Engineer: The target is a bacterial transketolase C-terminal domain-containing protein.

Target sequence: MLTEGGEPLHAGDYQFKPGCDEIVREGDAGWIVSFGDMLHRCLHVVETLRTEGISVGLVNKPTLNTVDDDVIVQLGTSPFILVVESLNQRTGLGIRYGTWLLERGLTPRYAHMGTTRPGNCGQAEQIPHQGLAPADIEAKVRAMLAL

Starting binder sequence: GWEWYYVSVPAEKNLKDVVKYIKEFLKDLTEDEIYNILKTGKSKDPNIKSTKSGGFYNVRFLVEVA

Predicted complex (target, then binder):
Amino acid sequence: MLTEGGEPLHAGDYQFKPGCDEIVREGDAGWIVSFGDMLHRCLHVVETLRTEGISVGLVNKPTLNTVDDDVIVQLGTSPFILVVESLNQRTGLGIRYGTWLLERGLTPRYAHMGTTRPGNCGQAEQIPHQGLAPADIEAKVRAMLAL
Amino acid sequence: GWEWYYVSVPAEKNLKDVVKYIKEFLKDLTEDEIYNILKTGKSKDPNIKSTKSGGFYNVRFLVEVA
């Protein structure tokens, strides 16, 4: 897992286990759930907020068809969850995760961000076009914090 | 019915465990064939697609679910 600058997010010790989500950063103000190429963009936002004393958590979800029961309960009892992905907003993780929360009676403030416009491939230059740049994510997180 | 499963992992060393997971569902492919698909991003099987993006290995594969 790499930062935007190509540095490993993990010091090379991540071990894949199906159905197990990874808590990358703890936080008590709310949580971002992400995966793949959006993870480093979300981490940038989380670290920026920490310099201001705002502790938002970050979860990496490596398997999109499974629920990590401990993680979803931990997140679902927090003030908010934001799912951020480069998959289509109408069909991606955010639709599923919200359903999983509601099925468990978990009602944090909830939102999700994914692609919404033509040209929704995962290339880096398409991310700003889709409204998924770090600044867009930060603005959404700040809006969720203000609720 | 049929459902696309997705896996995204950050490193080549993770691929062996991803192969084992996929093999539980795609019985007609060998572990070596699955590994090569994940490594190269090229697949002759329409039921499994792989890309490398943002330093991540991304795979989707079609699973028959109850």
């Amino acid at each position: 897992m790499l930062t935007e600058g190509g540095e490993p997010l993990h010091a090379g010790d991540y071990q894949f286990k199906p159905g197990c989500d990874e808590i990358v950063r703890e936080g008590d103000a709310g949580w971002i759930v992400s995966f793949g190429d959006m993870l480093h963009r979300c981490l940038h936002v989380v670290e920026t907020l920490r310099t201001e004393g705002i502790s938002v958590g970050l979860v990496n979800k490596p398997t999109l068809n499974t629920v990590d029961d401990d993680v979803i309960v931990q997140l679902g009892t927090s003030p908010f969850i934001l799912v951020v992905e480069s998959l289509n907003q109408r069909t991606g993780l955010g639709i599923r995760y919200g359903t999983w929360l509601l099925e468990r009676g978990l009602t944090p403030r909830y939102a999700h961000m994914g692609t919404t416009r033509p040209g929704n491939c995962g290339q880096a230059e398409q991310i700003p076009h889709q409204g998924l740049a770090p600044a867009d994510i930060e603005a959404k997180v700040r809006a969720m914090l203000a609720l | 019915g049929w459902e696309w499963y997705y896996v995204s992992v950050p490193a080549e060393k993770n691929l062996k465990d991803v192969v084992k997971y996929i093999k539980e569902f795609l019985k007609d492919l060998t572990e070596d064939e699955i590994y090569n698909i994940l490594k190269t991003g090229k697949s002759k099987d329409p039921n499994i697609k792989s890309t490398k993006s943002g330093g991540f290995y991304n795979v989707r594969f079609l699973v028959e679910v109850a």

Analyst: All structures and binding changes here are computed predictions, not measurements.

Engineer: I only have budget for mutants that improve binding. Does a binder with isoleucine in place of Ser8 and tyrosine in place of Ser53 qualify?

Analyst: It qualifies; predicted binding goes up. In the binder's first strand, Ile8 keeps the backbone hydrogen bond to target Pro62 and adds hydrophobic packing against target Phe35 and Leu64. In the second strand, Ser53 only grazes the target, whereas Tyr53 lies against its Asp37, Gly122 and Gln123 and hydrogen-bonds to the Gly122 backbone. Both larger side chains plausibly fill unused space, though neither can take sole credit. This mutant becomes the running best.

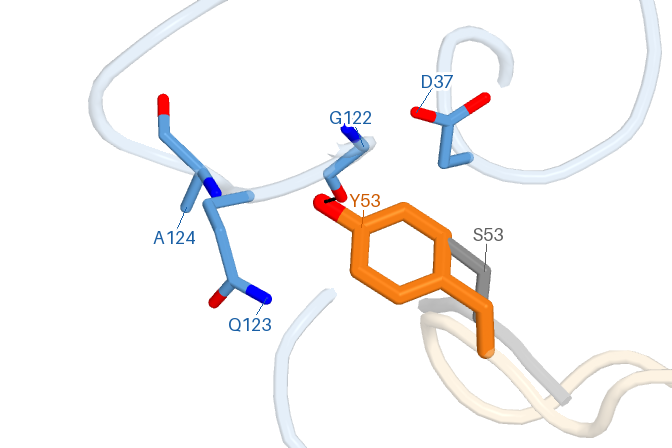
Tyrosine (orange) in place of Ser53 (gray), with target Asp37, Gly122 and Gln123 in blue. Only one of the repeated predictions is pictured each time, with dashes for its possible hydrogen bonds; the text counts only contacts that most of the models share.

Engineer: Does threonine in place of Phe56 improve recognition of the target?

Analyst: No, predicted recognition worsens. Phe56, in the binder's third strand, rests against target Met1 and Gly36, while threonine just brushes Gly36. It is probably too short to cover the same surface.

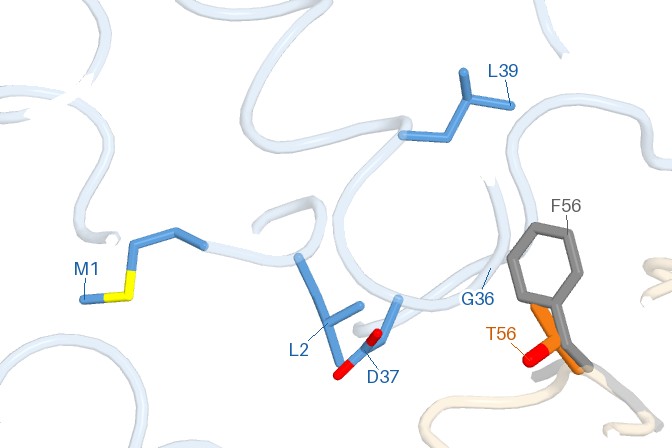
Threonine in place of Phe56, with target Met1, Gly36 and Leu39.

Engineer: With methionine in place of Tyr53, does the binder hold on as well as before?

Analyst: Yes, about as well in the model. Methionine keeps the packing against target Gly122 but gives up the hydrogen bond and the contacts with target Asp37 and Gln123, suggesting that those are dispensable. The running best retains tyrosine.

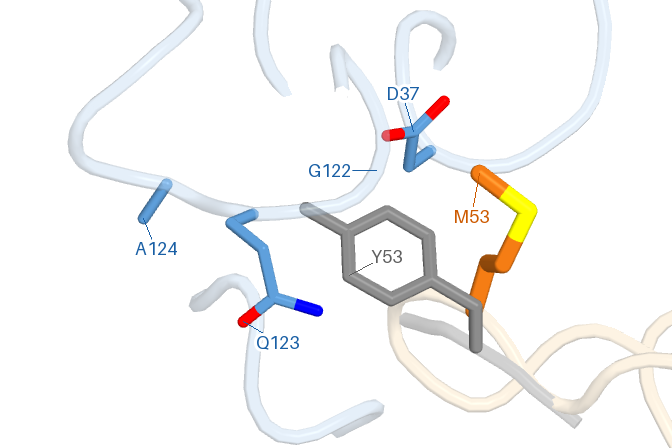
Methionine in place of Tyr53, with target Asp37, Gly122 and Gln123.

Engineer: How would binding shift with serine in place of Phe56?

Analyst: It is predicted to weaken. The ring's packing against target Met1 and Gly36 gives way to faint contact with Gly36 and Asp37, and binder Tyr53 loses part of its hold too. Like threonine, serine seems too small and polar for this spot.

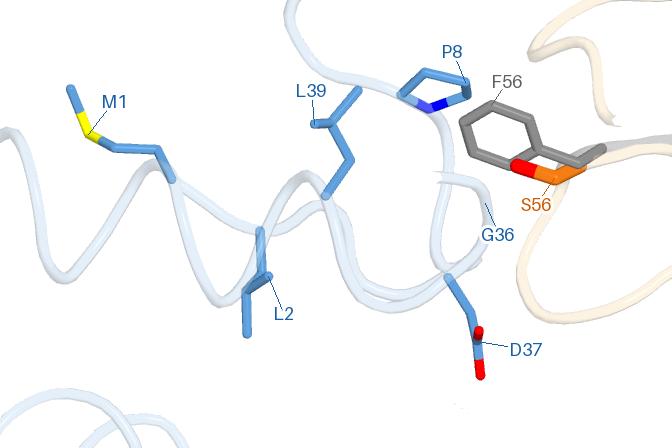
Serine in place of Phe56, with target Met1, Gly36 and Asp37.

Engineer: Tell me whether the mutant with isoleucine in place of Val18 gains or loses affinity.

Analyst: It loses a great deal of predicted affinity. Either residue, in the binder's first helix, sits against target Phe16. Nearby, binder Val7 leaves target Thr63, and binder Asn14 moves its hydrogen bond from the backbone of target Tyr14 to that of Phe16. The extra carbon may crowd a snug site.

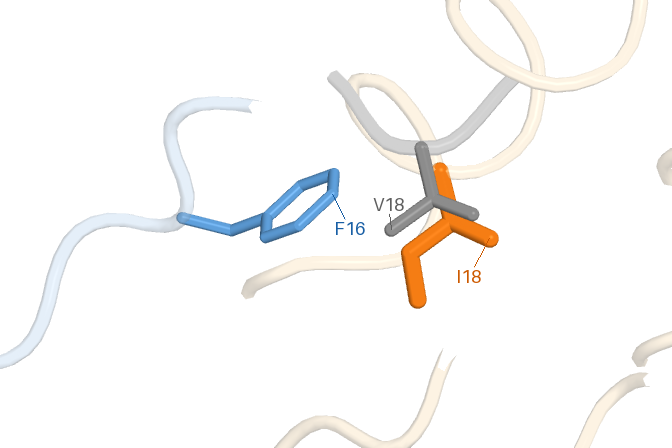
Isoleucine in place of Val18, with target Phe16.

Engineer: Do glutamate in place of Tyr6 and proline in place of Lys13 make the association less stable?

Analyst: Yes, the modelled association is far less stable. In the binder's first strand, Glu6 keeps tyrosine's contacts with target Leu64 and Asn65 and forms a salt bridge to target Arg96, but binder Glu3 loses its own bridge to that arginine. In the first helix, Pro13 gives up lysine's light contact with target Asp13 and Tyr14. The bridge may simply have changed hands, and proline may disturb the helix, but the effects cannot be separated.

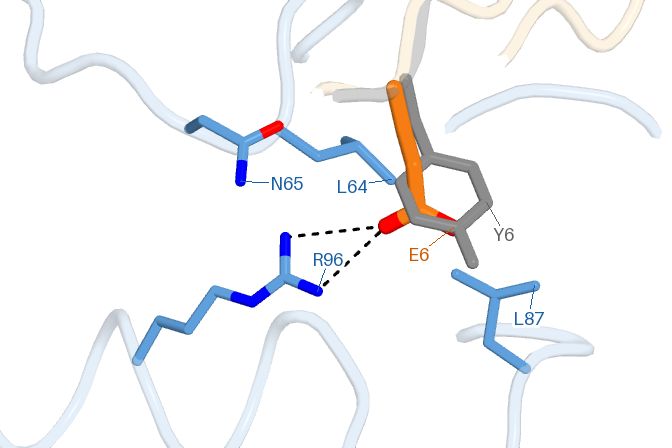
Glutamate in place of Tyr6, with target Leu64, Asn65 and Arg96.

Engineer: Does methionine in place of Ile8, with tyrosine in place of Phe56, earn a place in my budget?

Analyst: It doesn't; predicted binding goes down. Binder Met8 keeps isoleucine's contacts and also reaches target Gly36. Binder Tyr56 keeps phenylalanine's and adds packing and a hydrogen bond with target His10. These added contacts do not explain the decline.

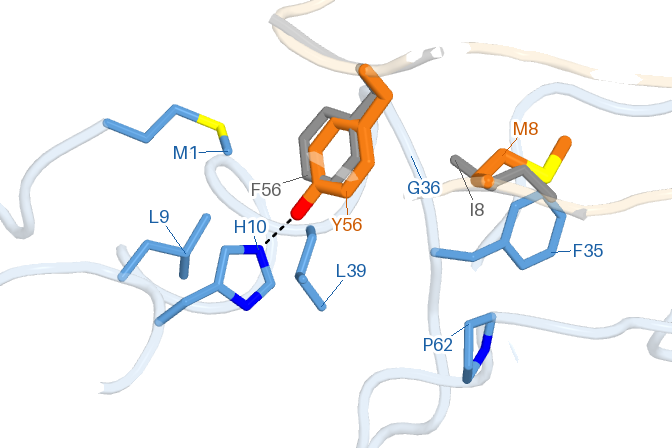
Methionine in place of Ile8 and tyrosine in place of Phe56, with target His10, Phe35 and Gly36.

Engineer: Does isoleucine in place of Val18, paired with valine in place of Gly55, confer better recognition?

Analyst: No, computed recognition worsens sharply. In the running best, Val18 meets target Phe16, and Gly55, in a loop, skims target Leu2. The mutant cannot be placed reliably on the target, so its contacts are unknown. Ile18 already does badly alone, which leaves the role of Val55 unclear.

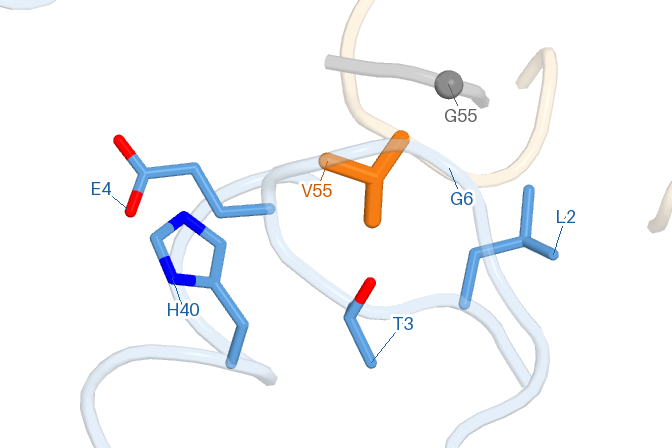
Valine in place of Gly55, overlaid on the earlier design's pose, with target Leu2, Thr3 and Glu4.

Engineer: With only isoleucine in place of Gly55, does the binder still hold on as well?

Analyst: No, it is predicted to hold on far less well. Glycine lies just within reach of target Leu2, and again no trustworthy arrangement emerges once it is replaced. The loop may need glycine's unusual backbone angles, or lack room for a branched side chain.

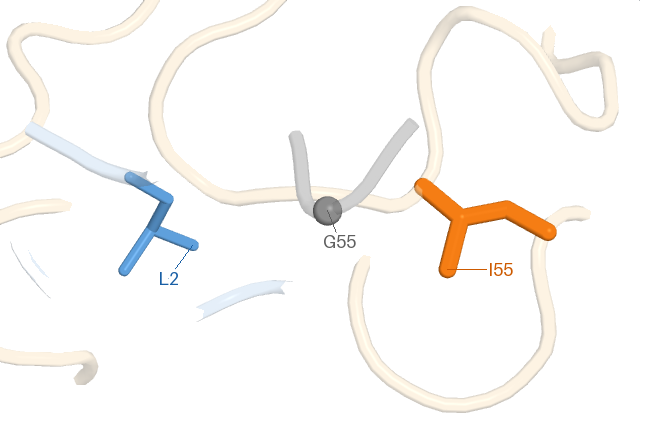
Isoleucine in place of Gly55, overlaid on the earlier design's pose, with target Leu2.

Engineer: How would binding shift if the binder took on leucine in place of Tyr5 and lysine in place of Asn14?

Analyst: It would be expected to weaken greatly. First-strand position 5 trades target Asn65 for Thr63. In the first helix, Asn14 nestles against target Tyr14 and Phe16 and hydrogen-bonds to the Tyr14 backbone, whereas lysine hardly meets target Glu7 and Tyr14. The binder shifts, losing contacts that include its Glu3 salt bridge. Either mutation could be responsible.

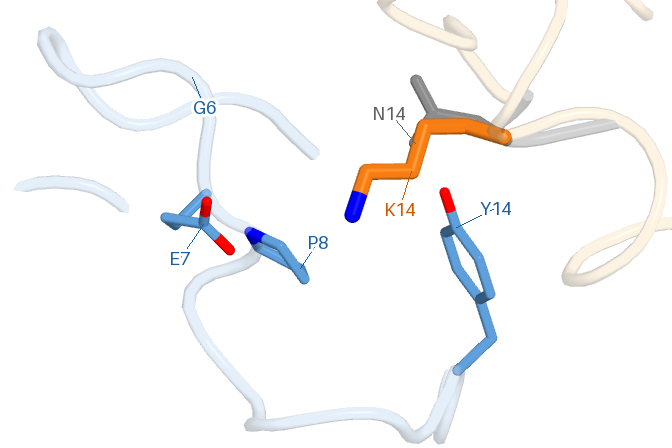
Lysine in place of Asn14, with the old binder overlaid on the new pose beside target Glu7 and Tyr14.

Engineer: Tell me whether lysine in place of Tyr5 raises or lowers affinity.

Analyst: It lowers predicted affinity steeply. Lysine still lies against target Asn65, but binder Glu3 loses its bridge to target Arg96, and binder Val7 parts from target Thr63. The aromatic ring may help seat the surrounding strand.

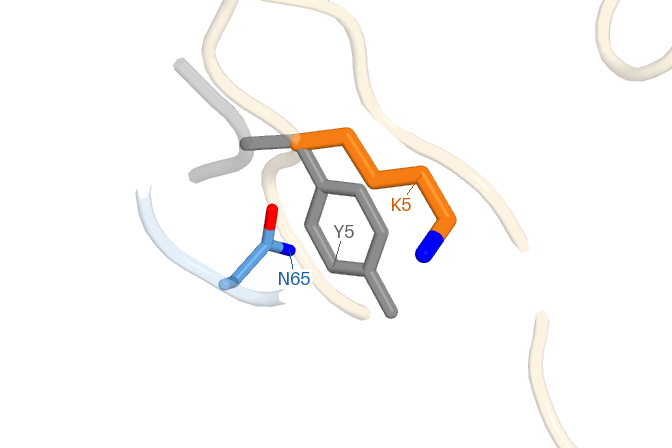
Lysine in place of Tyr5, with target Asn65.

Engineer: Do leucine in place of Tyr6 and phenylalanine in place of Tyr21 destabilize the association?

Analyst: Yes, it is much less stable in the prediction. Binder Leu6 preserves the contacts with target Leu64 and Asn65. In the first helix, Phe21 stays against target Pro18 and Thr63 and adds Phe16. The contacts offer no clear reason for the loss, and neither mutation is isolated.

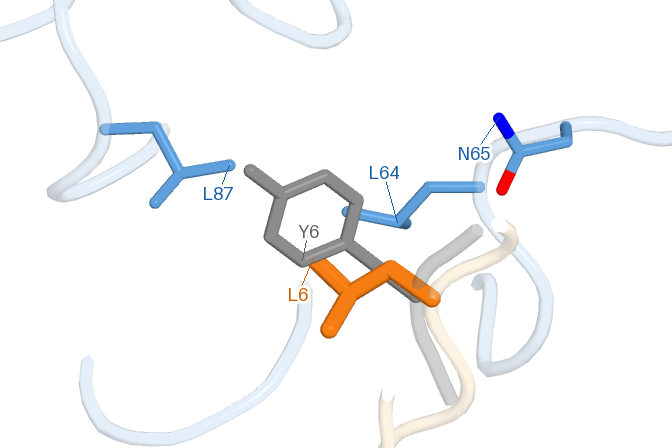
Leucine in place of Tyr6, with target Leu64, Asn65 and Leu87.

Engineer: Does proline in place of Glu3 qualify for my budget?

Analyst: It doesn't; computed binding falls. Glu3, early in the binder's first strand, hydrogen-bonds to target Asn65 and pairs with the positive charge of target Arg96. Proline makes no lasting contact, so losing those polar interactions is a likely cause.

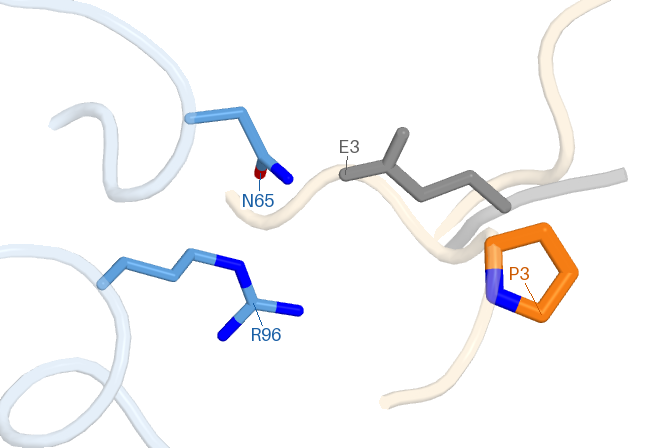
Proline in place of Glu3, with target Asn65 and Arg96.

Engineer: Do glutamine in place of Glu3 and leucine in place of Tyr5 improve recognition?

Analyst: No, predicted recognition is far worse. Neutral glutamine cannot form the salt bridge and scarcely reaches target Asn65, although leucine keeps tyrosine's contact there. Binder Asn14 and Tyr53 also lose hydrogen bonds. This fits a preference for both original residues, without showing each one's share.

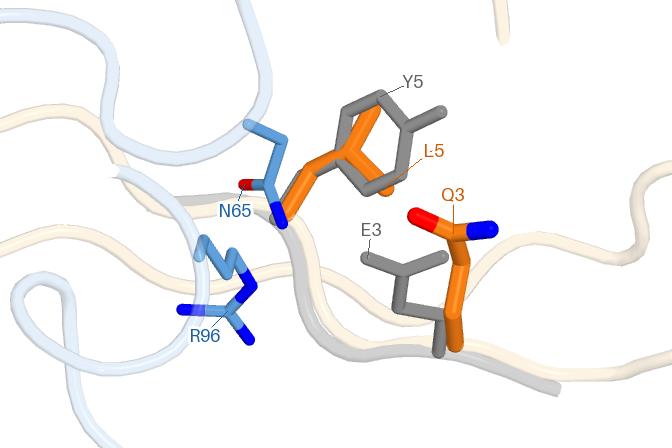
Glutamine in place of Glu3 and leucine in place of Tyr5, with target Asn65 and Arg96.

Engineer: Does the mutant with threonine in place of Val18 hold onto the target as well as before?

Analyst: Yes, and even better in the model. Threonine, about the size of valine, still rests against target Phe16. Binder Lys13 gains a hydrogen bond to the backbone of target Tyr14, and binder Tyr6 regains contact with target Leu87. Binder Asn14 switches its hydrogen bond to the target Phe16 backbone, but it does so with Ile18 too, so that alone cannot explain the gain. A compact, more polar side chain may let the helix settle better. This becomes the running best.

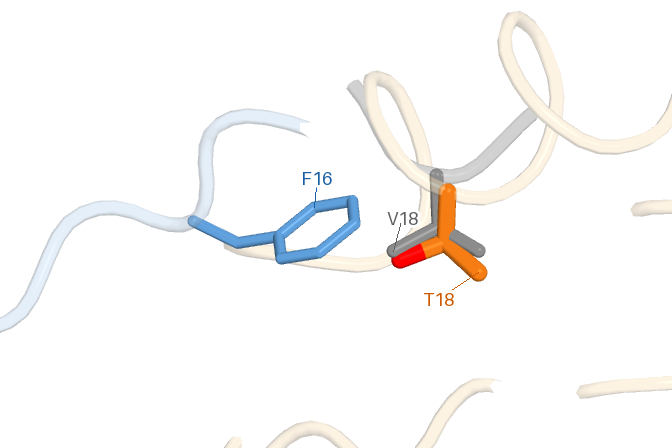
Threonine in place of Val18, with target Phe16.

Engineer: How would binding change with isoleucine in place of Val7 and leucine in place of Tyr21?

Analyst: It is predicted to weaken greatly. First-strand Ile7 keeps target Phe16 but loses Thr63, while binder Leu21 leaves target Pro18 and Thr63 for Phe16. The binder sits differently overall. The original pair may fit this surface better, though either mutation could drive the change.

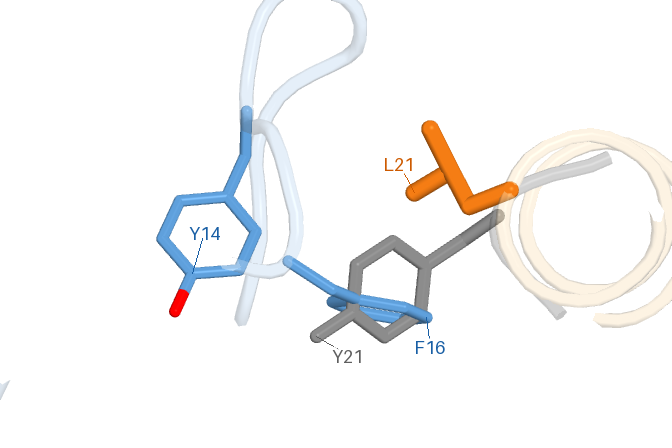
Leucine in place of Tyr21, with the old binder overlaid on the new pose beside target Tyr14 and Phe16.

Engineer: Tell me whether the binder gains or loses affinity with leucine in place of Asp17.

Analyst: It loses much of its predicted affinity. Asp17, in the first helix, touches target Phe16, and leucine touches both Phe16 and Gln15. However, binder Lys13 loses its hydrogen bond to target Tyr14. The site may prefer a small or acidic residue, though the contacts hardly account for so large a drop.

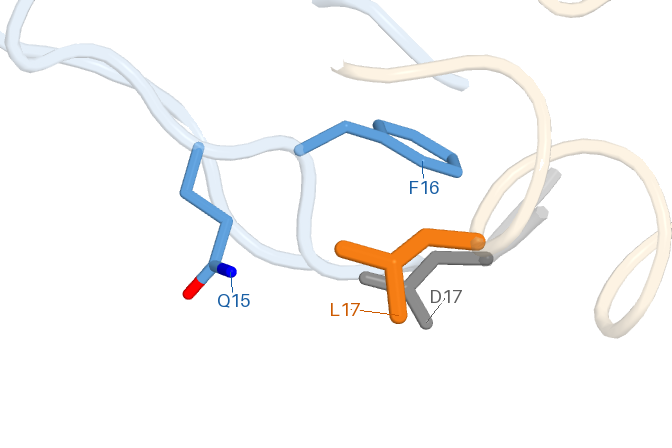
Leucine in place of Asp17, with target Gln15 and Phe16.

Engineer: Which design comes out best overall?

Analyst: The one with isoleucine in place of Ser8, threonine in place of Val18 and tyrosine in place of Ser53. It is predicted to bind far better than the starting design, and its interface is modelled with confidence.

Final sequence: GWEWYYVIVPAEKNLKDTVKYIKEFLKDLTEDEIYNILKTGKSKDPNIKSTKYGGFYNVRFLVEVA

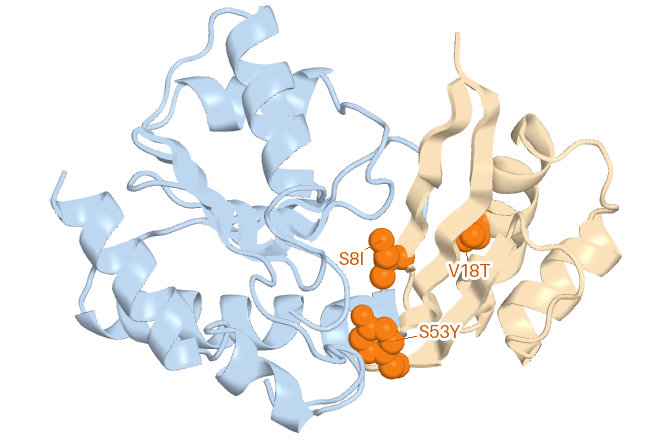
The final complex, with the target pale blue, the binder pale orange and the side chains that differ from the start as orange spheres.

Engineer: What does this target want from a binder?

Analyst: The predictions favor a first strand that hydrogen-bonds through its backbone to target Pro62, Leu64 and Asn65. Along it, they prefer acidic Glu3 facing target Arg96 and aromatic Tyr5 beside target Asn65. Hydrophobic Ile8, against target Phe35 and Leu64, is favored jointly with a larger residue at binder position 53, where tyrosine and methionine do about equally well against target Gly122.

Around target Phe16, the binder's helix does best with Asp17 and compact Thr18, while near target Gly36 the binder does best with the ring of Phe56. Binder Tyr6, Val7, Lys13, Asn14 and Tyr21 look worth keeping, though that evidence comes only from paired mutations.

The predictions disfavor proline at binder position 3, lysine at 5, leucine at 17, isoleucine at 18, a bulky replacement for Gly55 and small polar residues at 56. Extra contacts alone are a poor guide, since several mutants add them and still lose predicted affinity.